Engineer: The target is a DUF6265 domain-containing protein from unclassified Ignavibacteria: MKVIVLLTLSLLNILMNAQTDIKNFDMRSFHYLEGKWIIEGSDKNIHEEWKKENETLLTSVSFYVKNGDTTNTETISLEKIGDDIFYIPIVEHNQGHVRFKLTSLIENKAVFENPGHDFPTKIVYEKINNDSLNASIEGMIKGKLKVIDYPFRRVK

The starting binder is this nanobody, numbered sequentially: QVQLQESGGGLVQPGGSLRLSCAASGSIFNFFFMGWYRQAPGKQRELVAAITSGGSTDYADSVKGRFTISRDNAKNTVYLQMNSLKPEDTAVYYCTAGGLKAWNGYWGQGTQVTVSS

In silico complex, binder last:
């Protein structure tokens, strides 16, 4: 009895440590992104529109509107590849070296990292509620931490 | 596919001027972020100047007042006017372009600027 209990507890600790190292992330945590998001500005509005393509892929287009003119600014793929989830900017997936790996998803805060990237090295999406999120980018520029926030609200 | 092509580098005496150009081709996608980085031998690549599609600019402290970044959105082209050049400005200058959040998505192959006394 006691030996079997000790062995099962030891095995459970090993499995818990292995699961922590693997970082078992679920794409369903990002389904809230689907739809249209906006940051309203004094002279231009910034938009980000997310679409669920399938169970392993969400895509977005970002653009700004100024004086009725639309300018595309960014295309992103959020994609599960194997056990990992990647935030992949428009720099074509075939180059691979410009992608940000999901390293943390605690509560509603997702952290994507690429320490080899010039700027940013970290991209963060924090869900505030179903209709508000803060996206941010950060990295070191000339030895100083630079952080830029994108406080999006859902367009109804 | 997108390609960035730098031009305008060369050899110049201290106090001289150069104008760098970088044209993006192979895409109708206007970049939100365009900029210039430089890398001197044995040093990390550093930001020199950046400009958004809306015209907002940022400069390294070491080049403020001497360098001016500008862009032509219709041509998807960014320029760097470099005045009062110093030997410490000697580096390979790289054009970069990207989106709203992933600034450095594309890189050119670089153009050499040499300021020789």
């Amino acid at each position: 009895m006691k030996v079997i209990v000790l062995l099962t507890l030891s095995l459970l600790n090993i499995l818990m440590n292995a699961q922590t190292d693997i970082k078992n992330f679920d794409m369903r945590s990002f389904h809230y992104l689907e739809g249209k998001w906006i940051i309203e500005g004094s002279d231009k509005n910034i938009h980000e529109e997310w679409k669920k393509e399938n169970e392993t892929l969400l895509t977005s287009v970002s653009f700004y509107v100024k004086n009725g003119d639309t300018t595309n600014t960014e295309t992103i793929s959020l994609e599960k590849i194997g056990d990992d989830i990647f935030y992949i900017p428009i720099v074509e997936h075939n180059q691979g070296h410009v992608r940000f790996k999901l390293t943390s998803l605690i509560e509603n805060k997702a952290v994507f990292e690429n320490p080899g990237h010039d700027f940013p090295t970290k991209i963060v999406y924090e869900k505030i509620n179903n209709d508000s999120l803060n996206a941010s980018i950060e990295g070191m520029i000339k030895g100083k931490l630079k952080v830029i926030d994108y406080p999006f609200r859902r367009v109804k | 596919q997108v390609q960035l092509q730098e031009s305008g580098g060369g050899l110049v005496q201290p106090g001289g001027s150069l104008r760098l150009s970088c044209a993006a081709s192979g895409s109708i996608f206007n970049f939100f972020f365009m900029g210039w980085y430089r890398q001197a031998p044995g040093k990390q690549r550093e930001l020199v100047a950046a400009i958004t599609s809306g015209g907002s600019t940022d400069y390294a402290d070491s080049v403020k007042g001497r360098f001016t970044i500008s862009r032509d959105n219709a041509k998807n082209t960014v320029y760097l006017q470099m005045n009062s050049l110093k030997p410490e400005d000697t580096a390979v200058y790289y054009c970069t372009a990207g989106g709203l959040k992933a600034w450095n998505g594309y890189w050119g192959q670089g153009t050499q600027v040499t300021v020789s006394s």

Analyst: All structures and changes in binding here are computed, not measured.

Engineer: The first mutant is Phe32Ile/Asn104Trp. Binder Phe32 in CDR1 rests on target Thr73, while Asn104 in CDR3 touches target Asp118 and hydrogen-bonds to the Phe119 backbone. Does it show enhanced affinity over the starting design?

Analyst: No, predicted affinity is greatly diminished, and no reliable binding arrangement emerges. Tryptophan may be too bulky for the asparagine's polar site, though either replacement could be responsible. The starting design remains the incumbent.

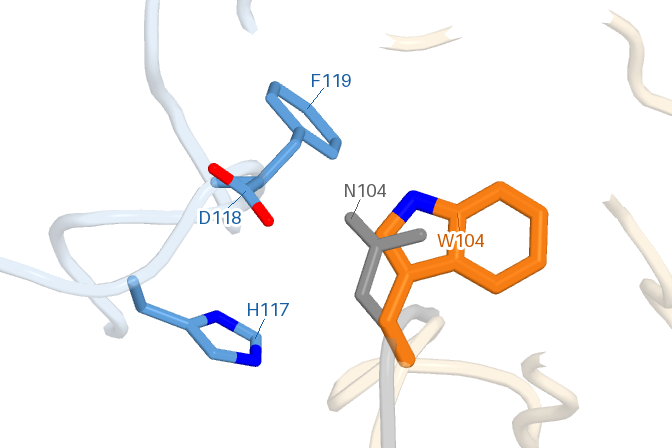
Asn104Trp, with the old side chain gray, the new one orange, and target His117, Asp118 and Phe119 blue. In every panel, a dashed line is a polar contact in that particular model; the text goes by what most predictions agree on, which may be fewer bonds.

Engineer: Binder Ser53 in CDR2 hydrogen-bonds to target Tyr64. Leu100 in CDR3 lies against target Tyr150 and bonds through its backbone to that residue and Thr73. How does Ser53His/Leu100Trp alter recognition?

Analyst: Predicted recognition worsens. His53 touches Tyr64 without the hydrogen bond. Trp100 reaches target Ile46, Ser62, Ala135 and Phe152, but the Thr73 bond goes, as does binder Ala102's bond to target Glu74. The added bulk may disturb how the loop sits.

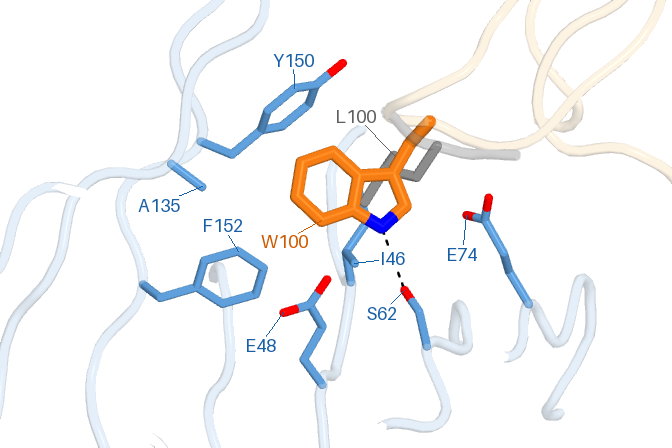
Leu100Trp among target Ile46, Ser62, Ala135, Tyr150 and Phe152.

Engineer: In CDR3, Ala102 touches target Pro89 and bonds to Glu74, while Trp103 lies against target Phe119, Ile137, Lys146 and Ile148. What would you expect Ala102Val/Trp103Val to do to binding, if anything?

Analyst: Probably weaken it, by the prediction. Val102 keeps its contacts and adds target Phe100, but Val103 only grazes target Phe119 and Pro120. Valine seems too small for the largely hydrophobic patch that tryptophan covers.

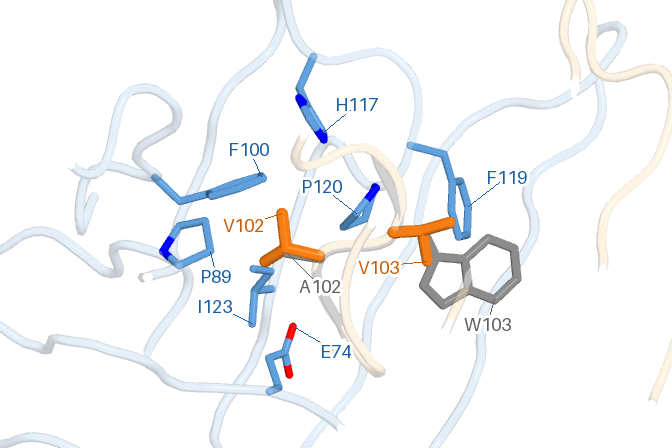
Ala102Val/Trp103Val near target Glu74, Pro89, Phe100, Phe119 and Pro120.

Engineer: Ser53Met/Trp103Leu replaces that same tryptophan and the serine bonded to target Tyr64. True or false: it strengthens binding.

Analyst: False; predicted binding gets weaker. Met53 touches target Tyr64, Thr71 and Thr73 but loses the hydrogen bond. Leu103 keeps target Phe119 and Ile137 and gains a backbone bond to His117, yet gives up Lys146 and Ile148. Hydrophobicity alone may not substitute for a broad ring.

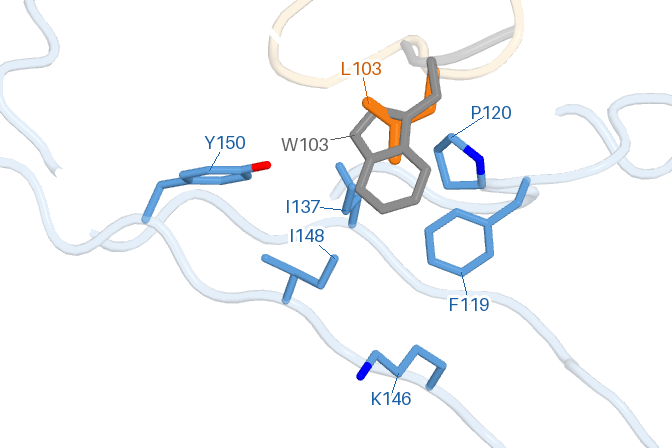
Trp103Leu beside target Phe119, Ile137, Lys146 and Ile148.

Engineer: Ser53Thr/Gly105Ala changes the serine at target Tyr64 and a CDR3 glycine that just brushes target Val98. Would this mutant outcompete the incumbent?

Analyst: Yes, it is predicted to. Thr53 retains a hydroxyl and the Tyr64 bond, while Ala105 lightly touches target Ile90, His97, Val98 and His117. CDR1 gains hydrogen bonds to target Glu92 and His93, although CDR3 loses some links to target Glu74. Alanine may stiffen the loop, but the local contacts don't clearly explain the gain. Both replacements carry forward.

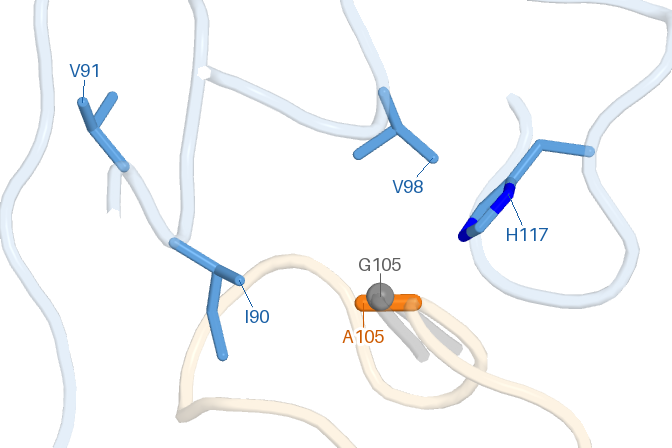
Gly105Ala near target Ile90, Val91, Val98 and His117.

Engineer: Binder Phe32 contacts target Thr73, and Gly98 in CDR3 skims target Ile90. Does Phe32Trp/Gly98Ile show enhanced affinity over the new incumbent?

Analyst: No, computed affinity is sharply diminished, and the binder cannot be placed with confidence. Both replacements add bulk, so crowding is possible, as is the loss of a backbone shape that needs glycine.

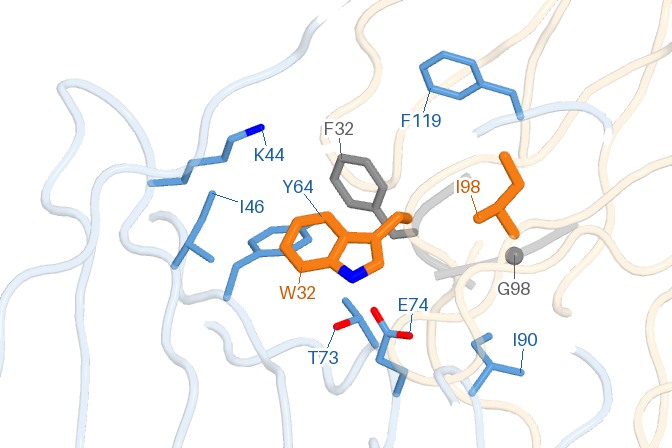
Phe32Trp/Gly98Ile laid onto the earlier design's pose, near target Tyr64, Thr73, Glu74 and Ile90.

Engineer: Gly54 in CDR2 grazes target Tyr64 and Lys66. Binder Asn104 touches target Asp118 and bonds to the Phe119 backbone through both its side chain and its own backbone. How does Gly54Ala/Asn104Ser alter recognition?

Analyst: Modelled recognition worsens greatly. Ala54 meets target Lys44, but Ser104 makes only glancing contact with target His117 and Phe119, without those hydrogen bonds. Serine is polar but perhaps too short to do the amide's job. Losing the glycine could also contribute.

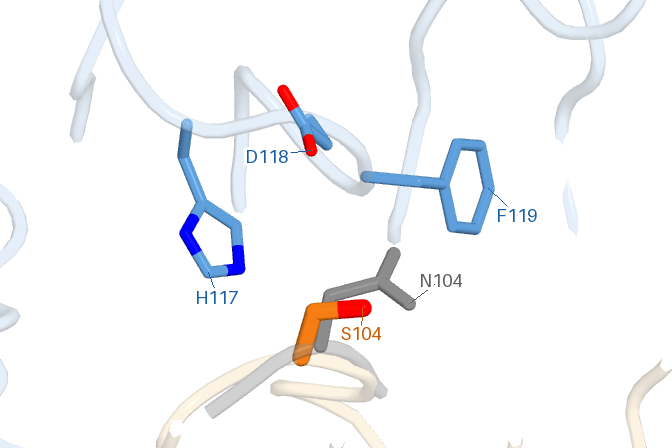
Asn104Ser beside target His117, Asp118 and Phe119.

Engineer: Binder Trp103 and Asn104 both bond to the target's Phe119 backbone, with the tryptophan covering the hydrophobic patch. What should Trp103Pro/Asn104Phe do to binding?

Analyst: The expectation is weaker binding. Pro103 touches target Phe119 and Ile137, and Phe104 touches Phe119, but neither hydrogen-bonds there. Proline has no backbone NH and phenylalanine no polar side chain, which plausibly undoes the pairing.

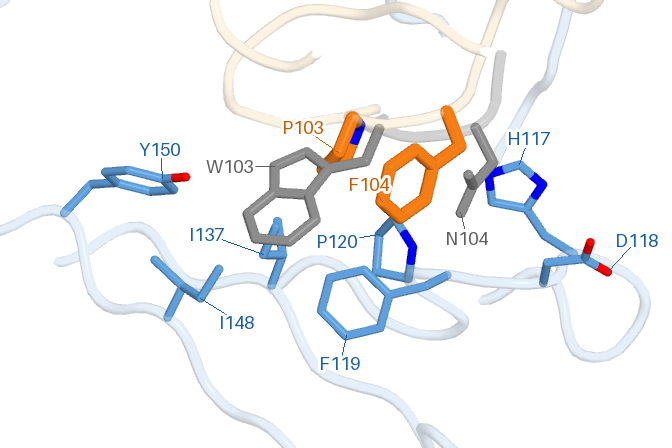
Trp103Pro/Asn104Phe near target Asp118, Phe119, Ile137 and Ile148.

Engineer: Binder Gly54 sits loosely by target Tyr64 and Lys66. Leu100 rests on target Tyr150, its backbone now bonding to that residue and Glu74. True or false: Gly54Ser/Leu100Ile strengthens binding.

Analyst: False; predicted binding gets much weaker. Ser54 hardly engages the target. Ile100 keeps Tyr150 and adds target Ile46 and Thr73, but loses its Glu74 bond. Branching next to the backbone may distort CDR3, or position 54 may need glycine, since both mutants that replace it fare badly.

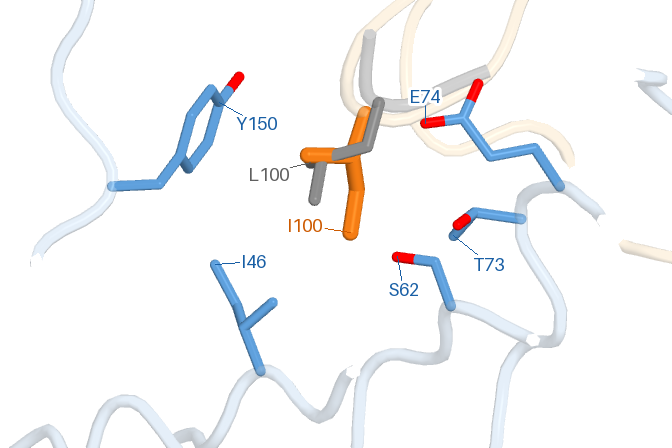
Leu100Ile among target Ile46, Thr73, Glu74 and Tyr150.

Engineer: Asp58 in CDR2 only just reaches target Lys142, while binder Asn104 holds target Asp118 and Phe119. Would Asp58Tyr/Asn104Phe outcompete the incumbent?

Analyst: No, it is predicted to lose by a wide margin. Tyr58 stays marginal, and Phe104 again touches Phe119 without hydrogen bonds. The missing amide is the likelier cause, though the contacts don't explain why the loss exceeds that of Trp103Pro/Asn104Phe.

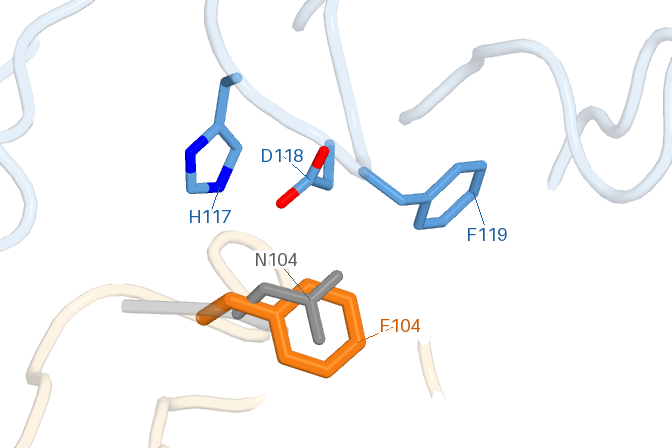
Asn104Phe beside target His117, Asp118 and Phe119.

Engineer: Binder Thr53 bonds to target Tyr64. Lys101 in CDR3 forms a salt bridge with target Glu48, bonds to Glu74 and Tyr125, and lies along Tyr87, Ile137 and Tyr150. Does Thr53Ser/Lys101Ala show enhanced affinity?

Analyst: No, predicted affinity is greatly diminished. Ala101 retains only Tyr87, and Ser53 scarcely meets Tyr64. Serine is the starting residue at 53, so I suspect mainly the loss of lysine, whose long chain and positive tip suit a site both hydrophobic and acidic.

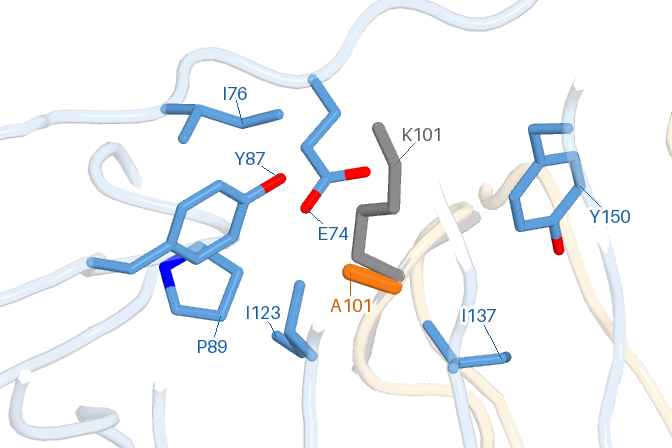
Lys101Ala among target Glu74, Tyr87, Ile137 and Tyr150.

Engineer: On either side of that lysine, Leu100 engages target Glu74 and Tyr150, and Ala102 touches target Pro89. How does Leu100Lys/Ala102Val alter recognition?

Analyst: Predicted recognition improves, and the binder shifts position. Lys100 lies against target Ile46 and Tyr150, keeping the backbone bond to the latter. Val102 adds target Phe100 and a backbone bond to Glu74. CDR1 trades bonds to target Glu92 and His93 for contacts from its Ile28 to target Thr73 and Glu74.

Flexible lysine may fit where tryptophan and isoleucine are awkward. Val102 seems to fill spare room, a benefit perhaps masked earlier by the loss of Trp103. Neither is tested alone, and both join the incumbent.

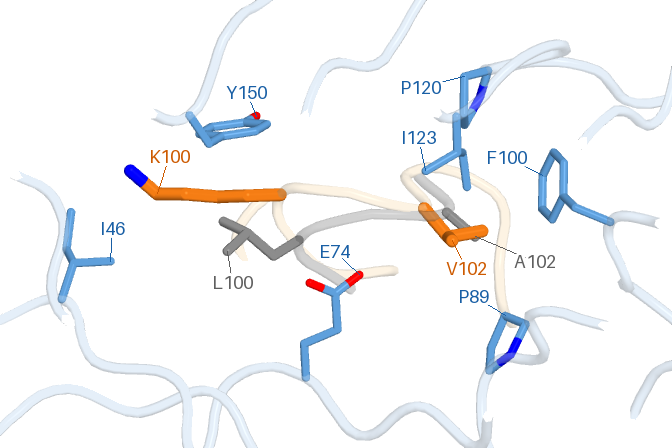
Leu100Lys/Ala102Val near target Ile46, Glu74, Pro89, Phe100 and Tyr150.

Engineer: In CDR3, Ala105 now touches target Pro89. Tyr106 rests on target Ile90 and Val91 and bonds to the Ile90 backbone. What would you expect from Ala105Leu/Tyr106Leu?

Analyst: Probably no change in predicted binding, so the incumbent stays. The binder repositions, with Leu105 against target Pro89, Val91 and Val98, and Leu106 against target Gln95. Gains at 105 may offset the lost tyrosine contacts.

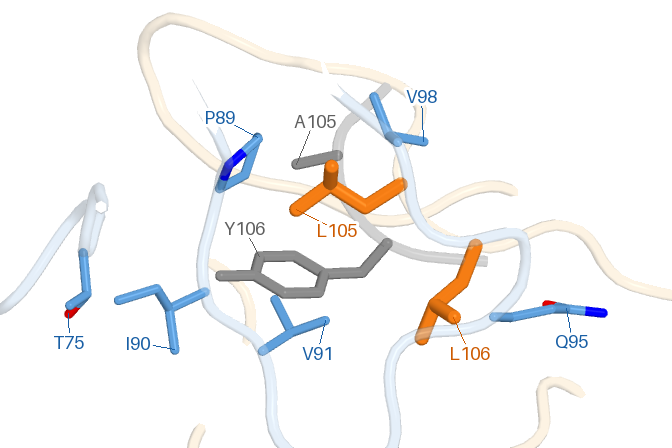
Ala105Leu/Tyr106Leu near target Pro89, Ile90, Val91, Gln95 and Val98.

Engineer: Asn30 in CDR1 hydrogen-bonds to target Tyr64, and binder Lys101 now forms salt bridges with target Glu48 and Glu74. True or false: Asn30Lys/Lys101Asn strengthens binding.

Analyst: False; modelled binding gets far weaker. In a shifted pose, Lys30 touches target Thr71 and the Tyr64 bond is gone. Asn101 bonds to target Tyr87 and touches Ile137 but cannot form salt bridges. As with alanine, losing charge and reach probably matters.

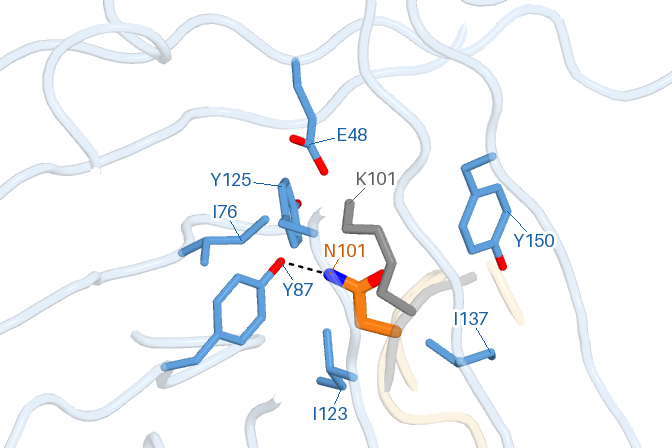
Lys101Asn among target Glu48, Tyr87, Tyr125, Ile137 and Tyr150.

Engineer: Asn30Asp/Asn104Asp changes the binder asparagines bonded to target Tyr64 and to the His117–Phe119 stretch, respectively. Would it outcompete the incumbent?

Analyst: No, it is predicted to lose heavily, with no dependable model of the complex. Aspartate has asparagine's shape, but its side chain cannot donate a hydrogen bond, and at 104 it may repel target Asp118. Asp30 could share the blame.

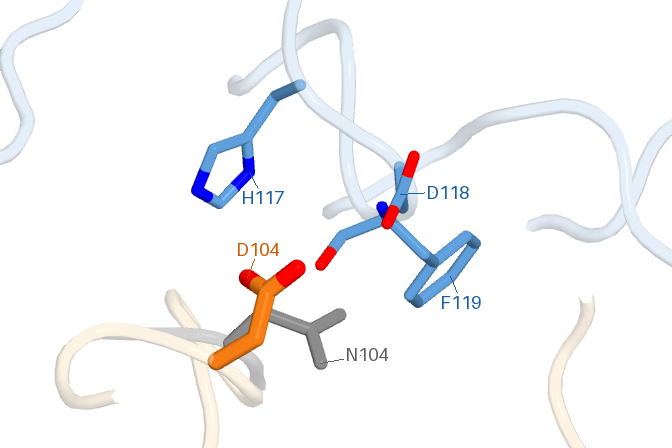
Asn104Asp beside target His117, Asp118 and Phe119.

Engineer: Phe29 in CDR1 touches target Thr71 and pairs backbones with Asn72. Binder Tyr106 lies on target Ile90 and Val91, bonding to the Ile90 backbone. Does Phe29Asn/Tyr106Phe show enhanced affinity?

Analyst: Yes, predicted affinity is enhanced. Asn29 keeps the old contacts and adds a side-chain bond to the target's Asn72 backbone, with which binder Asn30 now pairs too. Phe106 loses the hydrogen bond but keeps Ile90 and Val91 and adds target Pro89. Closer pairing along the target strand may explain the gain, while the ring seems sufficient at 106. Both replacements are kept.

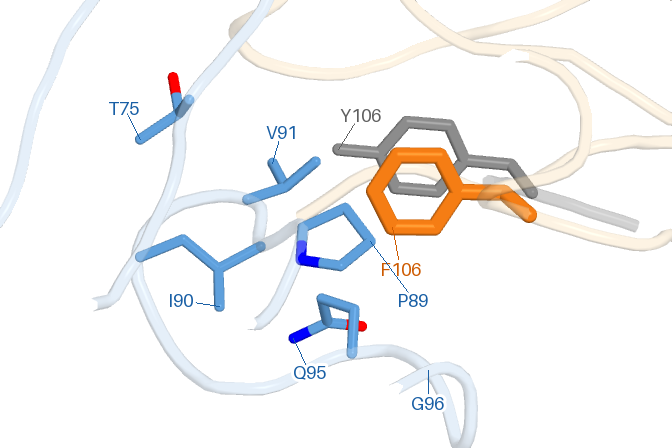
Tyr106Phe beside target Pro89, Ile90 and Val91.

Engineer: Which design is best overall?

Analyst: The one carrying Phe29Asn/Ser53Thr/Leu100Lys/Ala102Val/Gly105Ala/Tyr106Phe. Its interface is confidently modelled, and it is predicted to bind far better than the start: QVQLQESGGGLVQPGGSLRLSCAASGSINNFFFMGWYRQAPGKQRELVAAITTGGSTDYADSVKGRFTISRDNAKNTVYLQMNSLKPEDTAVYYCTAGGKKVWNAFWGQGTQVTVSS

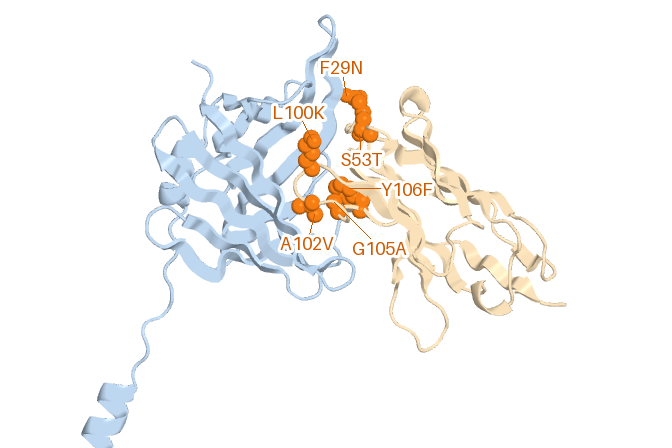
The whole final complex, with the target pale blue, the binder pale orange and side chains that differ from the start as orange spheres.

Engineer: What does this target want from a binder?

Analyst: The predictions favor an interface built around CDR3, though paired replacements leave individual roles inferred. Its core is a long, positive Lys101 for target Glu48 and Glu74, a broad aromatic Trp103 for target Phe119, Ile137 and Ile148, and the neutral amide of Asn104 for the target's Phe119 backbone. Nearby, framework Arg45 forms a salt bridge with target Asp118.

Around that core, they favor a flexible chain at binder position 100 against target Ile46 and Tyr150, small hydrophobic residues at 102 and 105 by target Pro89, and an aromatic ring at 106. In CDR1, asparagines at 29 and 30 pair with the target strand at Asn72.

They disfavor stripping the charge from binder position 101, shrinking 103, or making 104 shorter, aromatic or acidic. Mutants with large residues at 53, or that replace binder Phe32, Gly54 or Gly98, also fare poorly. Extra surface contact tends not to pay when the core's hydrogen bonds or salt bridges are lost.